Biochemist: What strikes me first about this site is a tyrosine on one of the target's helices, offering a flat aromatic face to anything that docks there. The target is a helix-turn-helix protein from Bacillales, and the binder is a nanobody.
Target sequence: MFGLGKPRSKFGKWLDKKGIKQQWVAEKSKVSRGTISQLAIDDSRSPTYKNAVKLIKVLREIDPSIRADQFWDI
Starting design: QVQLQESGGGLVQAGGSLRLSCAASGQTSSLKAMGWFRQAPGKEREFVALILRRNGTTYYADSVQGRFTISRDNAETTVYLQMNSLKPEDTAVYYCAATRTGNVFLEEEYSYWGQGTQVTVSS

Predicted structure:
Amino acid sequence: MFGLGKPRSKFGKWLDKKGIKQQWVAEKSKVSRGTISQLAIDDSRSPTYKNAVKLIKVLREIDPSIRADQFWDI
Amino acid sequence: QVQLQESGGGLVQAGGSLRLSCAASGQTSSLKAMGWFRQAPGKEREFVALILRRNGTTYYADSVQGRFTISRDNAETTVYLQMNSLKPEDTAVYYCAATRTGNVFLEEEYSYWGQGTQVTVSS
């Protein structure tokens, strides 16, 4: 993918594939850029419930078929 | 096809504890998550806690984190909510709910609901 030595979680890979910038996600979801960066590199962590709700609702504006279990072990 | 029945609600003084139970019956093996929501008078229903069927992972609302604990029995058909250090603002009708979908974080995906049990916390 486009990572120059940067790891990518399933969430991060999906953003990269869709051409979605992390800053845009932060602005639309009101989830901190730092949280989004961590989620984009680390498959082993799930978001908090509150952040998951915000993120999934924003991503579903782009792709209404998005489910949380595509990204996180739930 | 799935029925949920809450029990354990009641009146308790601030600082006290209650334990809610939610028994699921019917075709429960396809459920992905069970959890608790609550609705105080004049407020919208809000998330409290959930537990995933797959691995038992739990999630909590910020307002109850550290005070409430969700758990389940070995058969995974009864879910409990242990509520400690109760505050007057915890007063609400508590609903057990369950979903078959992987969208466990979306309240609108919860298709099965109990009738609710009243919890009242006096000061």
I count residues sequentially along each chain, not by an antibody scheme. How does the nanobody use that tyrosine?

Structural biologist: It is the target's Tyr49, and four binder residues gather against it: Phe47 and Leu50, Tyr59, and Phe105 from CDR3. The surroundings are mixed. The target's Lys50, Lys57, Arg60 and Arg67 carry positive charge, Asp69 and Asp73 carry negative charge, and Ala52, Ala68 and Ile74 add greasy surface. Everything we discuss, structures and outcomes alike, comes from a structure prediction model's view of the interface, and no experiment has confirmed any of it.

Biochemist: Take the first trial, then. The binder's Arg54, in CDR2, becomes histidine, and its Phe105 becomes serine. Is R54H with F105S a gain-of-affinity substitution?

Structural biologist: No, the pair is predicted to reduce affinity, so the starting design remains the current lead. There, the binder's Arg54 forms a salt bridge with the target's Asp73. Phe105 rests against Tyr49, Ala52 and Ala68, and its backbone hydrogen-bonds to Tyr49. The model can't place the new side chains reliably. Serine is too small and polar to replace phenylalanine's greasy contact, which may contribute, but the trial can't separate the two replacements.

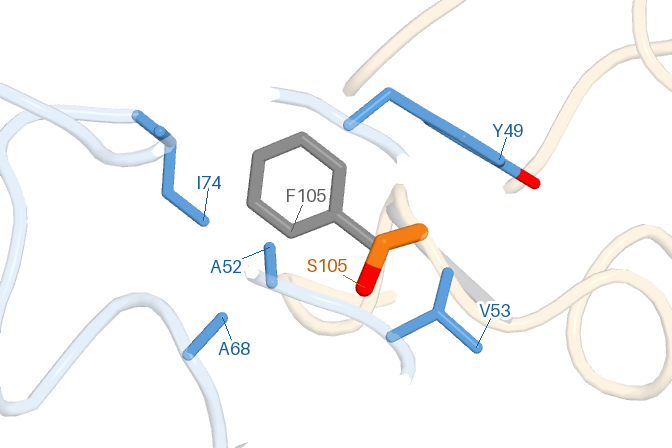
F105S laid onto the earlier design's pose, with the old side chain gray, the new one orange, and the target's Tyr49, Ala52, Val53, Ala68 and Ile74 blue. Throughout, dashed lines are the polar contacts of just the one model drawn; the discussion ignores those that don't recur across predictions.

Biochemist: Next is Asn103, in the binder's CDR3, replaced by proline. Does the N103P variant gain or lose affinity compared with the current lead?

Structural biologist: It is predicted to lose affinity, and the current lead stays. Asn103 sits against the target's Arg67, and its side chain hydrogen-bonds to the backbone of Ala68. Proline's side chain has no polar group to make that bond, a likely reason for the loss. Where the proline itself would settle is uncertain.

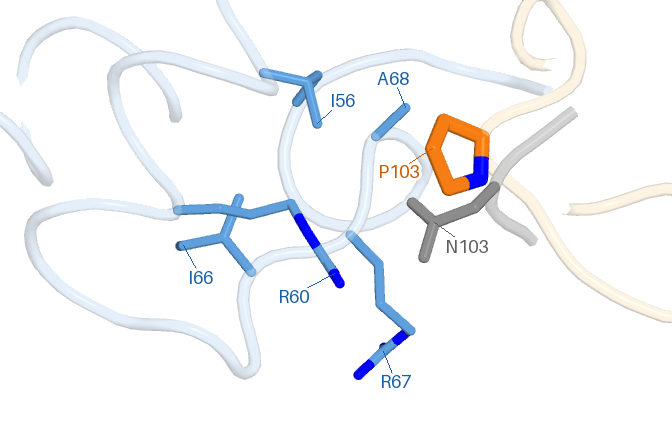
N103P laid onto the earlier design's pose, beside the target's Ile56, Arg60, Ile66, Arg67 and Ala68.

Biochemist: Now two acids arrive together: Tyr59 in CDR2 becomes glutamate, and Gly102 in CDR3 becomes aspartate. Do Y59E and G102D improve complementarity with the target?

Structural biologist: No, binding is predicted to worsen, and the pair is dropped. The binder's Tyr59 lies against the target's Tyr49, while Gly102 only brushes Ala68, Asp69 and Ile74. The new contacts can't be read with confidence. One plausible problem is charge, since an aspartate at 102 would sit near the target's own Asp69. Glutamate also lacks tyrosine's ring, so either replacement could be responsible.

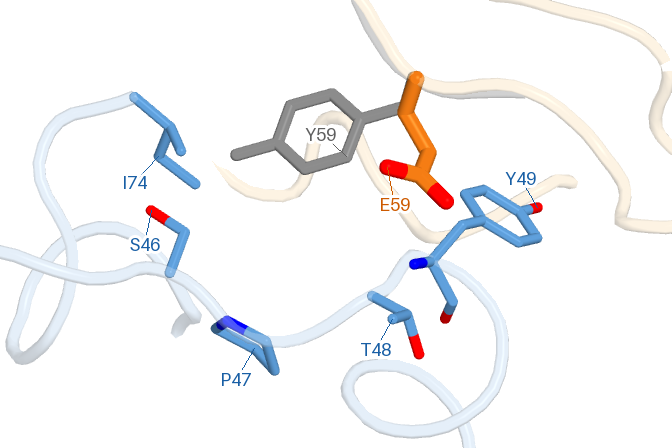
Y59E laid onto the earlier design's pose, near the target's Ser46, Pro47, Thr48, Tyr49 and Ile74.

Biochemist: The next trial changes two binder residues with no steady contact to the target: Thr57 in CDR2 becomes lysine, and Glu109 in CDR3 becomes glutamine. How would you characterise the binding outcome of T57K with E109Q?

Structural biologist: Improved binding, by prediction, so both replacements carry forward into a new current lead. The visible change is small. Lys57 now grazes the target's Ser46, and Gln109 still has no steady contact. Together they make the binder less negative, which may suit the target's basic patches, but the contacts don't explain the gain or show which replacement matters.

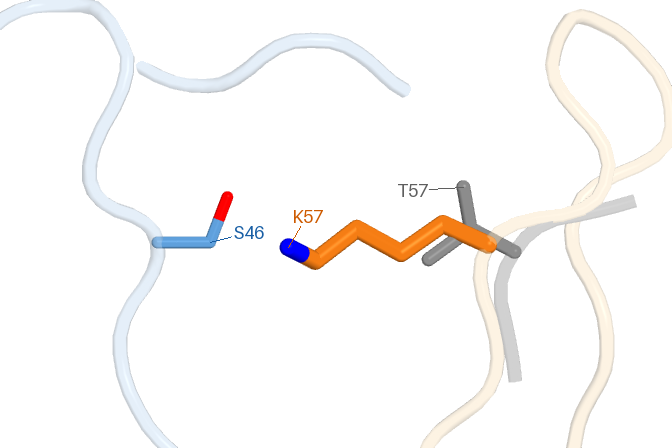
T57K in the binder, with the target's Ser46.

Biochemist: Staying in CDR2, suppose Asn55 becomes glutamate and the new Lys57 becomes arginine. Would N55E with K57R hurt the binder's grip on the target?

Structural biologist: Yes, it is expected to weaken binding, and the current lead holds. The binder's Asn55 hydrogen-bonds to both the side chain and the backbone of the target's Asp73. Glutamate would bring a negative charge to a negative residue, so repulsion is a fair suspicion. K57R keeps its positive charge, but it wasn't tried alone, and neither new side chain has a dependable position.

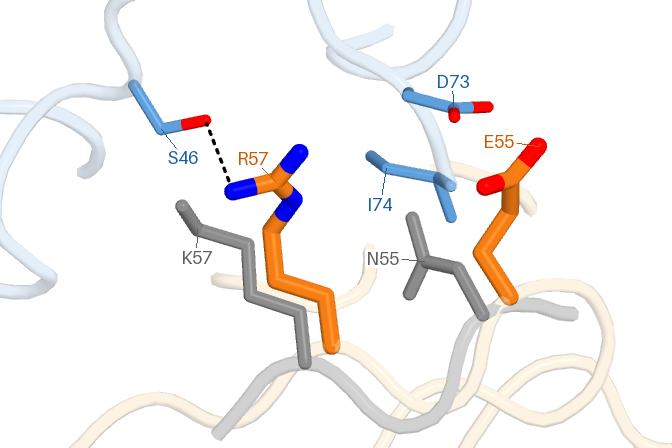
N55E and K57R in the binder, with the target's Ser46, Asp73 and Ile74.

Biochemist: Arg54 and Phe105 come up again, this time as valine and serine. Would R54V with F105S make the binder better?

Structural biologist: Probably not; it looks much worse in the predictions, and the current lead survives. In that lead, the binder's Arg54 pairs with the target's Asp73 and also touches Ile74, hydrogen-bonding to its backbone. Phe105 covers Tyr49, Ala52, Ala68 and Ile74. Valine has no charge for Asp73, and serine offers little greasy surface. Those are reasonable suspects, though the variant's pose is unclear and the shares of blame can't be divided.

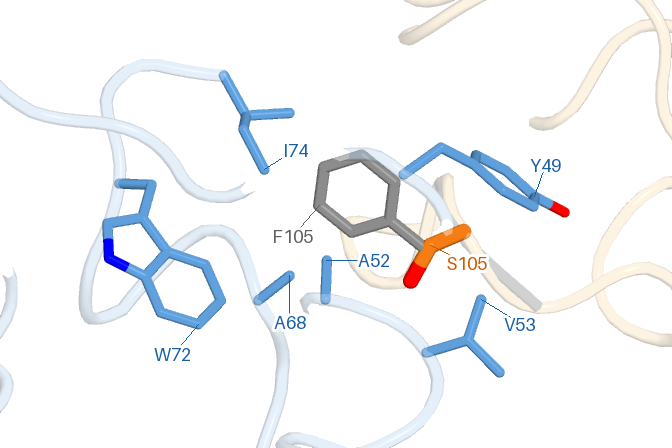
F105S laid onto the earlier design's pose, with the target's Tyr49, Ala52, Val53, Ala68, Trp72 and Ile74.

Biochemist: What about more greasy character: Leu50 to methionine in CDR2, and Asn103 to leucine in CDR3? Is L50M with N103L a gain-of-affinity substitution?

Structural biologist: No, it is predicted to reduce affinity sharply, and neither replacement is kept. The binder's Leu50 rests on the target's Tyr49. Asn103 now hydrogen-bonds to the backbones of Ile66 and Ala68 while lying against Arg67. A leucine side chain can't make those hydrogen bonds, which may matter here. Still, L50M is part of the same trial, and the model gives no trustworthy new contacts for either.

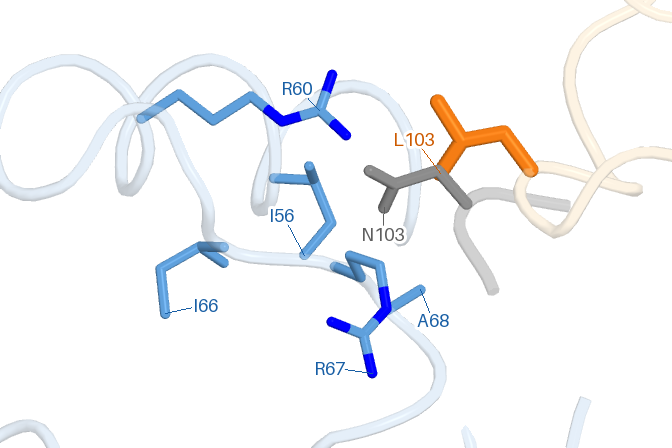
N103L in the binder, near the target's Ile56, Arg60, Ile66, Arg67 and Ala68.

Biochemist: Here is a subtle one: Thr101, in the binder's CDR3, becomes serine. Does the T101S variant gain or lose affinity compared with the current lead?

Structural biologist: It is predicted to gain affinity, so T101S joins the current lead. Neither threonine nor serine has steady contact with the target at this position. The one recorded shift is elsewhere and looks unfavorable: the binder's Asn55 drops its hydrogen bond to the side chain of Asp73. The contacts therefore don't account for the improvement.

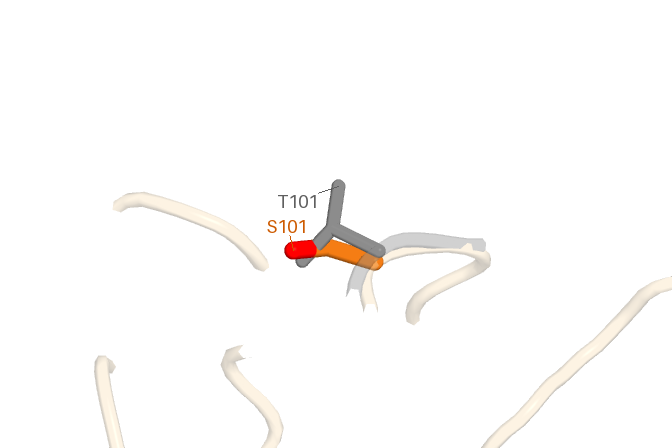
T101S in the binder, where no target residue is close enough to be drawn.

Biochemist: Phe105 could also become a larger aromatic. Does F105W improve complementarity at the interface?

Structural biologist: No, binding is predicted to worsen, and phenylalanine stays in the current lead. Oddly, the tryptophan touches more of the target. It keeps Tyr49, Ala52, Ala68, Ile74 and the backbone hydrogen bond to Tyr49, and adds Pro47 and Trp72. The binder's Leu106 also reaches Val53. Against that, the binder's Asp62 loses its salt bridge with the target's Lys50. Tryptophan's extra bulk may be costly to accommodate, but that is only an inference.

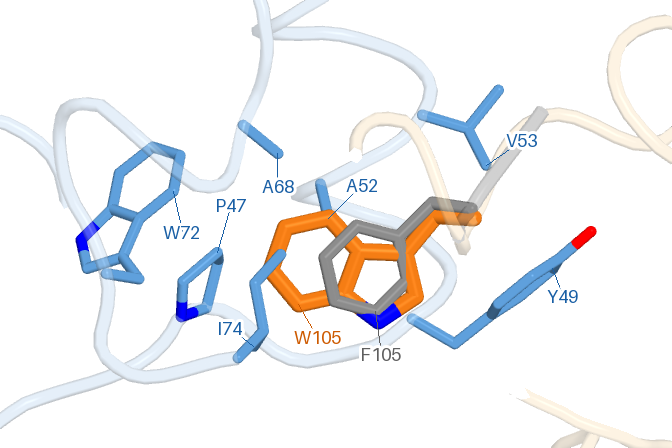
F105W in the binder, among the target's Pro47, Tyr49, Ala52, Val53, Ala68, Trp72 and Ile74.

Biochemist: Now a side chain is removed altogether: Leu52, in the binder's CDR2, becomes glycine. How would you characterise the binding outcome of L52G?

Structural biologist: Greatly improved binding, as modelled, and L52G enters the current lead. Leu52 had rested on the target's Ile74, which Gly52 hardly meets. The binder's Arg54 also gives up its salt bridge with Asp73. In exchange, Asn55 lies against Asp73, hydrogen-bonds to its side chain, and forms a backbone-to-backbone hydrogen bond with Ile74. Perhaps the smaller residue leaves room for Asn55 to engage this way.

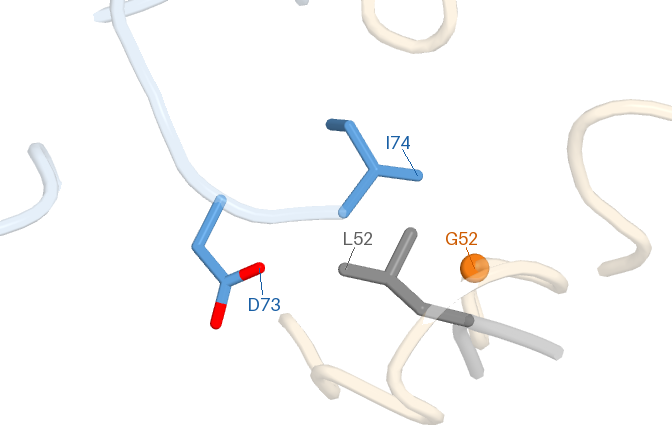
L52G in the binder, with the target's Asp73 and Ile74.

Biochemist: Back to Phe105, this time with leucine and nothing else changed. Would F105L hurt the binder's grip on the target?

Structural biologist: Yes, it is predicted to weaken binding severely, and the current lead keeps its phenylalanine. That side chain covers the target's Tyr49, Ala52 and Ala68. Leucine is greasy too, but it has no aromatic ring to set against Tyr49, which may be the key difference. The leucine's own contacts remain unresolved.

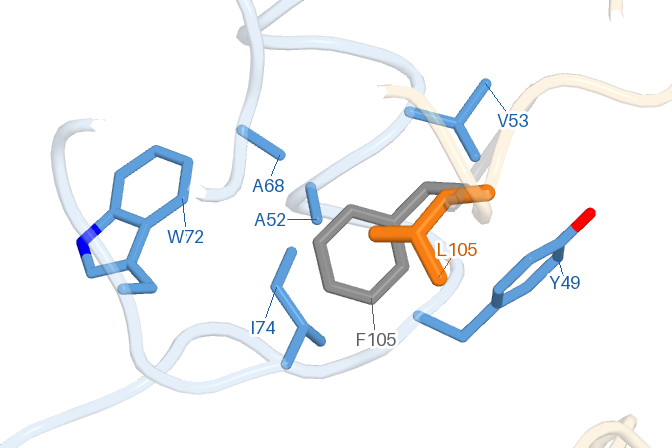
F105L in the binder, with the target's Tyr49, Ala52, Val53, Ala68, Trp72 and Ile74.

Biochemist: A single methyl group comes next, as Gly56 in CDR2 becomes alanine. Would G56A make the binder better?

Structural biologist: Probably not; it looks essentially unchanged in the predictions, so the current lead keeps glycine. Before and after, this binder residue makes only marginal contact with the target's Ile74. A methyl group is a small addition, and the interface appears to tolerate it without profiting.

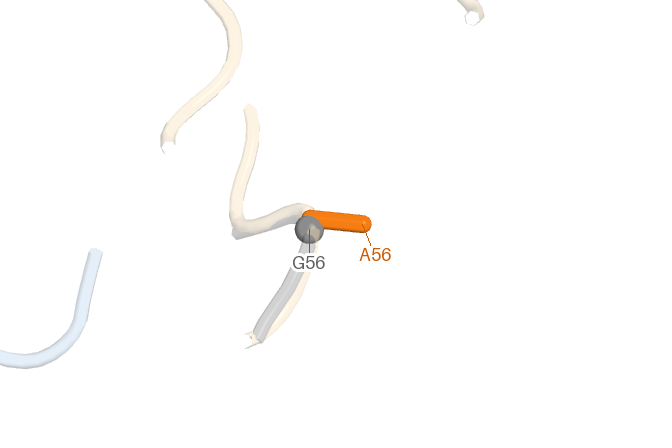
G56A in the binder, where no target residue is close enough to be drawn.

Biochemist: Suppose Gly52 goes back to leucine while its neighbor Arg53 becomes serine. Is G52L with R53S a gain-of-affinity substitution?

Structural biologist: No, the pair is predicted to cut affinity heavily, and the current lead stands. Leu52 regains the target's Ile74, Arg54 recovers its salt bridge with Asp73, and Tyr59 lies on Tyr49. But Asn55 loses its packing against Asp73 and its backbone bond with Ile74, and Lys57 comes away from Asp73. Leucine's bulk may again disfavor the Asn55 arrangement. Arg53 made only light contact with Ile74, and its share is unknown.

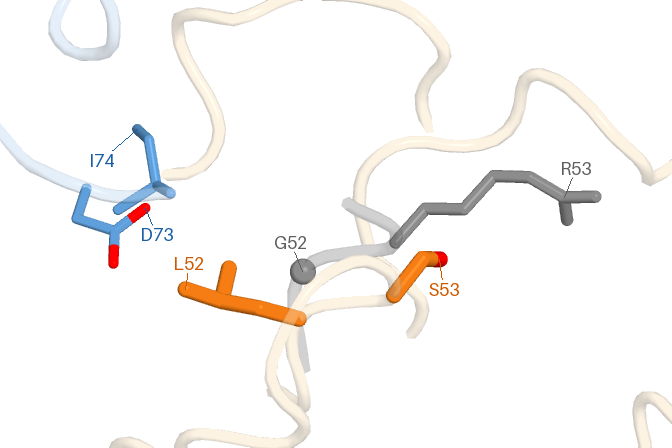
G52L and R53S in the binder, with the target's Asp73 and Ile74.

Biochemist: In CDR3, Leu106 could be swapped for tryptophan. Does the L106W variant gain or lose affinity compared with the current lead?

Structural biologist: It is predicted to lose a great deal of affinity, so leucine remains. The binder's Leu106 nestles among the target's Ile56, Lys57 and Arg60, whereas the tryptophan keeps only Lys57. Asn55, over in CDR2, also loses its contacts with Asp73. The larger side chain probably fits this spot poorly.

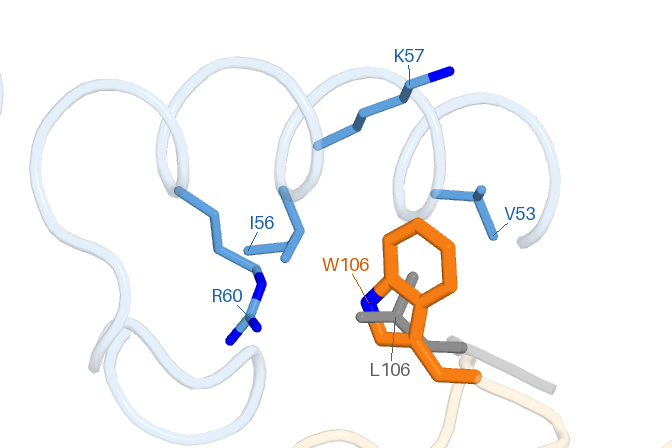
L106W in the binder, with the target's Val53, Ile56, Lys57 and Arg60.

Biochemist: Could position 52 use a polar side chain instead? Does G52N improve complementarity at the interface?

Structural biologist: No, binding is predicted to worsen markedly, and Gly52 is retained. Asn52 does make new contacts, lying against the target's Ile74 and hydrogen-bonding to its backbone. Arg54 and Lys57 both form salt bridges with Asp73. Yet the binder's Leu50 leaves Tyr49, and Asn55 loses its packing on Asp73 and its backbone bond with Ile74. As with leucine, any sizeable side chain here may displace Asn55.

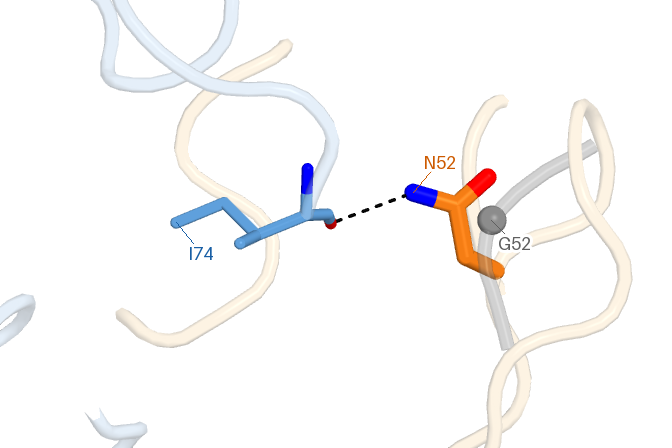
G52N in the binder, with the target's Ile74.

Biochemist: Another CDR3 pair: Asn103 becomes lysine and Phe105 becomes isoleucine. How would you characterise the binding outcome of N103K with F105I?

Structural biologist: Severely impaired binding, by prediction, and the current lead is untouched. The binder's Asn103 is bonded to the backbones of Ile66 and Ala68 beside Arg67, so a lysine would add positive charge near positive charge. Isoleucine, for its part, lacks the ring that Phe105 sets against Tyr49. Either could hurt, but the trial doesn't separate them, and the new contacts are not reliably modelled.

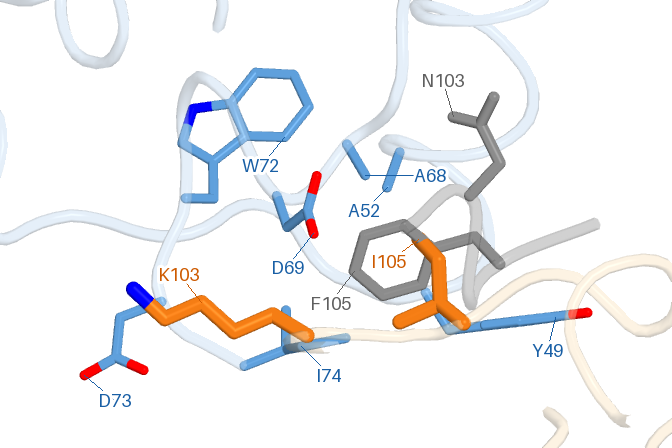
F105I and N103K in the binder, with the target's Tyr49, Ala52, Ala68, Asp69, Trp72, Asp73 and Ile74.

Biochemist: And Gly102, given a small hydroxyl side chain? Would G102S hurt the binder's grip on the target?

Structural biologist: Yes, it is expected to weaken binding, so glycine stays in the current lead. Gly102 shares a backbone-to-backbone hydrogen bond with the target's Asp69. Ser102 still hydrogen-bonds to Asp69 and touches Arg67, and Phe105 gains Val53, but that backbone pairing is gone. Its loss may outweigh the additions, though the contacts alone don't settle the matter.

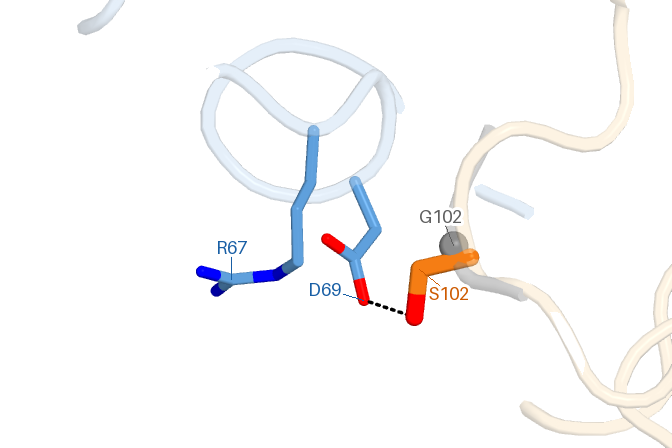
G102S in the binder, with the target's Arg67 and Asp69.

Biochemist: With so much positive charge nearby, Asn103 to aspartate sounds tempting. Would N103D make the binder better?

Structural biologist: Probably not; it looks worse in the predictions, and asparagine is kept. The charge does find a partner, as Asp103 forms a salt bridge with the target's Arg60. It also stays against Arg67 and bonded to the backbone of Ala68. What disappears is the hydrogen bond to the backbone of Ile66, so the new salt bridge may not repay that loss.

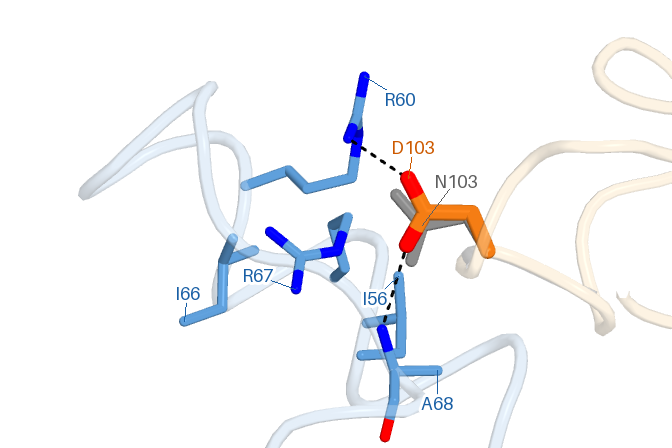
N103D in the binder, with the target's Ile56, Arg60, Ile66, Arg67 and Ala68.

Biochemist: So which design comes out best overall?

Structural biologist: The current lead since L52G, which carries T57K, E109Q, T101S and L52G. It is predicted to bind far better than the starting design.
Best design: QVQLQESGGGLVQAGGSLRLSCAASGQTSSLKAMGWFRQAPGKEREFVALIGRRNGKTYYADSVQGRFTISRDNAETTVYLQMNSLKPEDTAVYYCAATRSGNVFLEEQYSYWGQGTQVTVSS

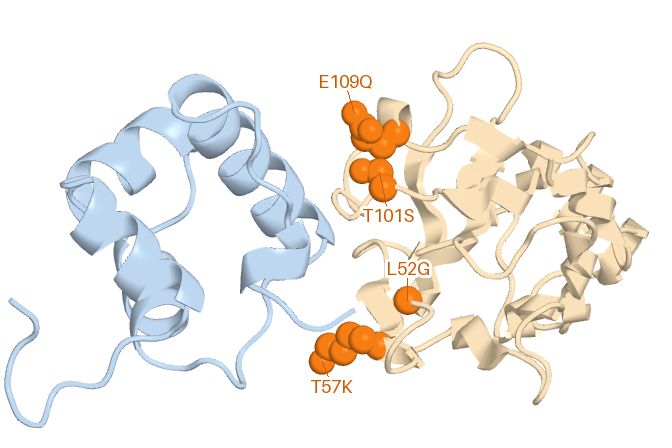
The whole complex, target pale blue and binder pale orange, with the side chains that differ from the start as orange spheres.

Biochemist: What, then, does this target want from a binder?

Structural biologist: Above all, the predictions favor phenylalanine at 105, against the target's Tyr49, Ala52 and Ala68. Leucine and tryptophan each lose there on their own, so being greasy or aromatic isn't enough; size seems to count too. At 103 they favor asparagine, a neutral side chain that hydrogen-bonds to the backbones of Ile66 and Ala68. Proline and aspartate both fall short alone, and leucine and lysine fail in pairs. Leucine suits 106, where tryptophan is too much.

Biochemist: And the glycines and CDR2?

Structural biologist: Glycine is favored at 52, apparently because it lets Asn55 engage Asp73 and Ile74, and at 102, beside Asp69. At 56, alanine does equally well. Acids near Asp69 and Asp73 look unwise, though they were tried only in pairs. Lys57 lies against Asp73 and Ile74 in the best design, but it arrived with E109Q, so its own value is unproven. Arg54 is unsettled as well: its replacements always came with F105S, and the best design lacks its salt bridge. The broader caution is that added contacts can mislead. F105W, G52N and N103D all gain some, yet each is predicted to bind worse.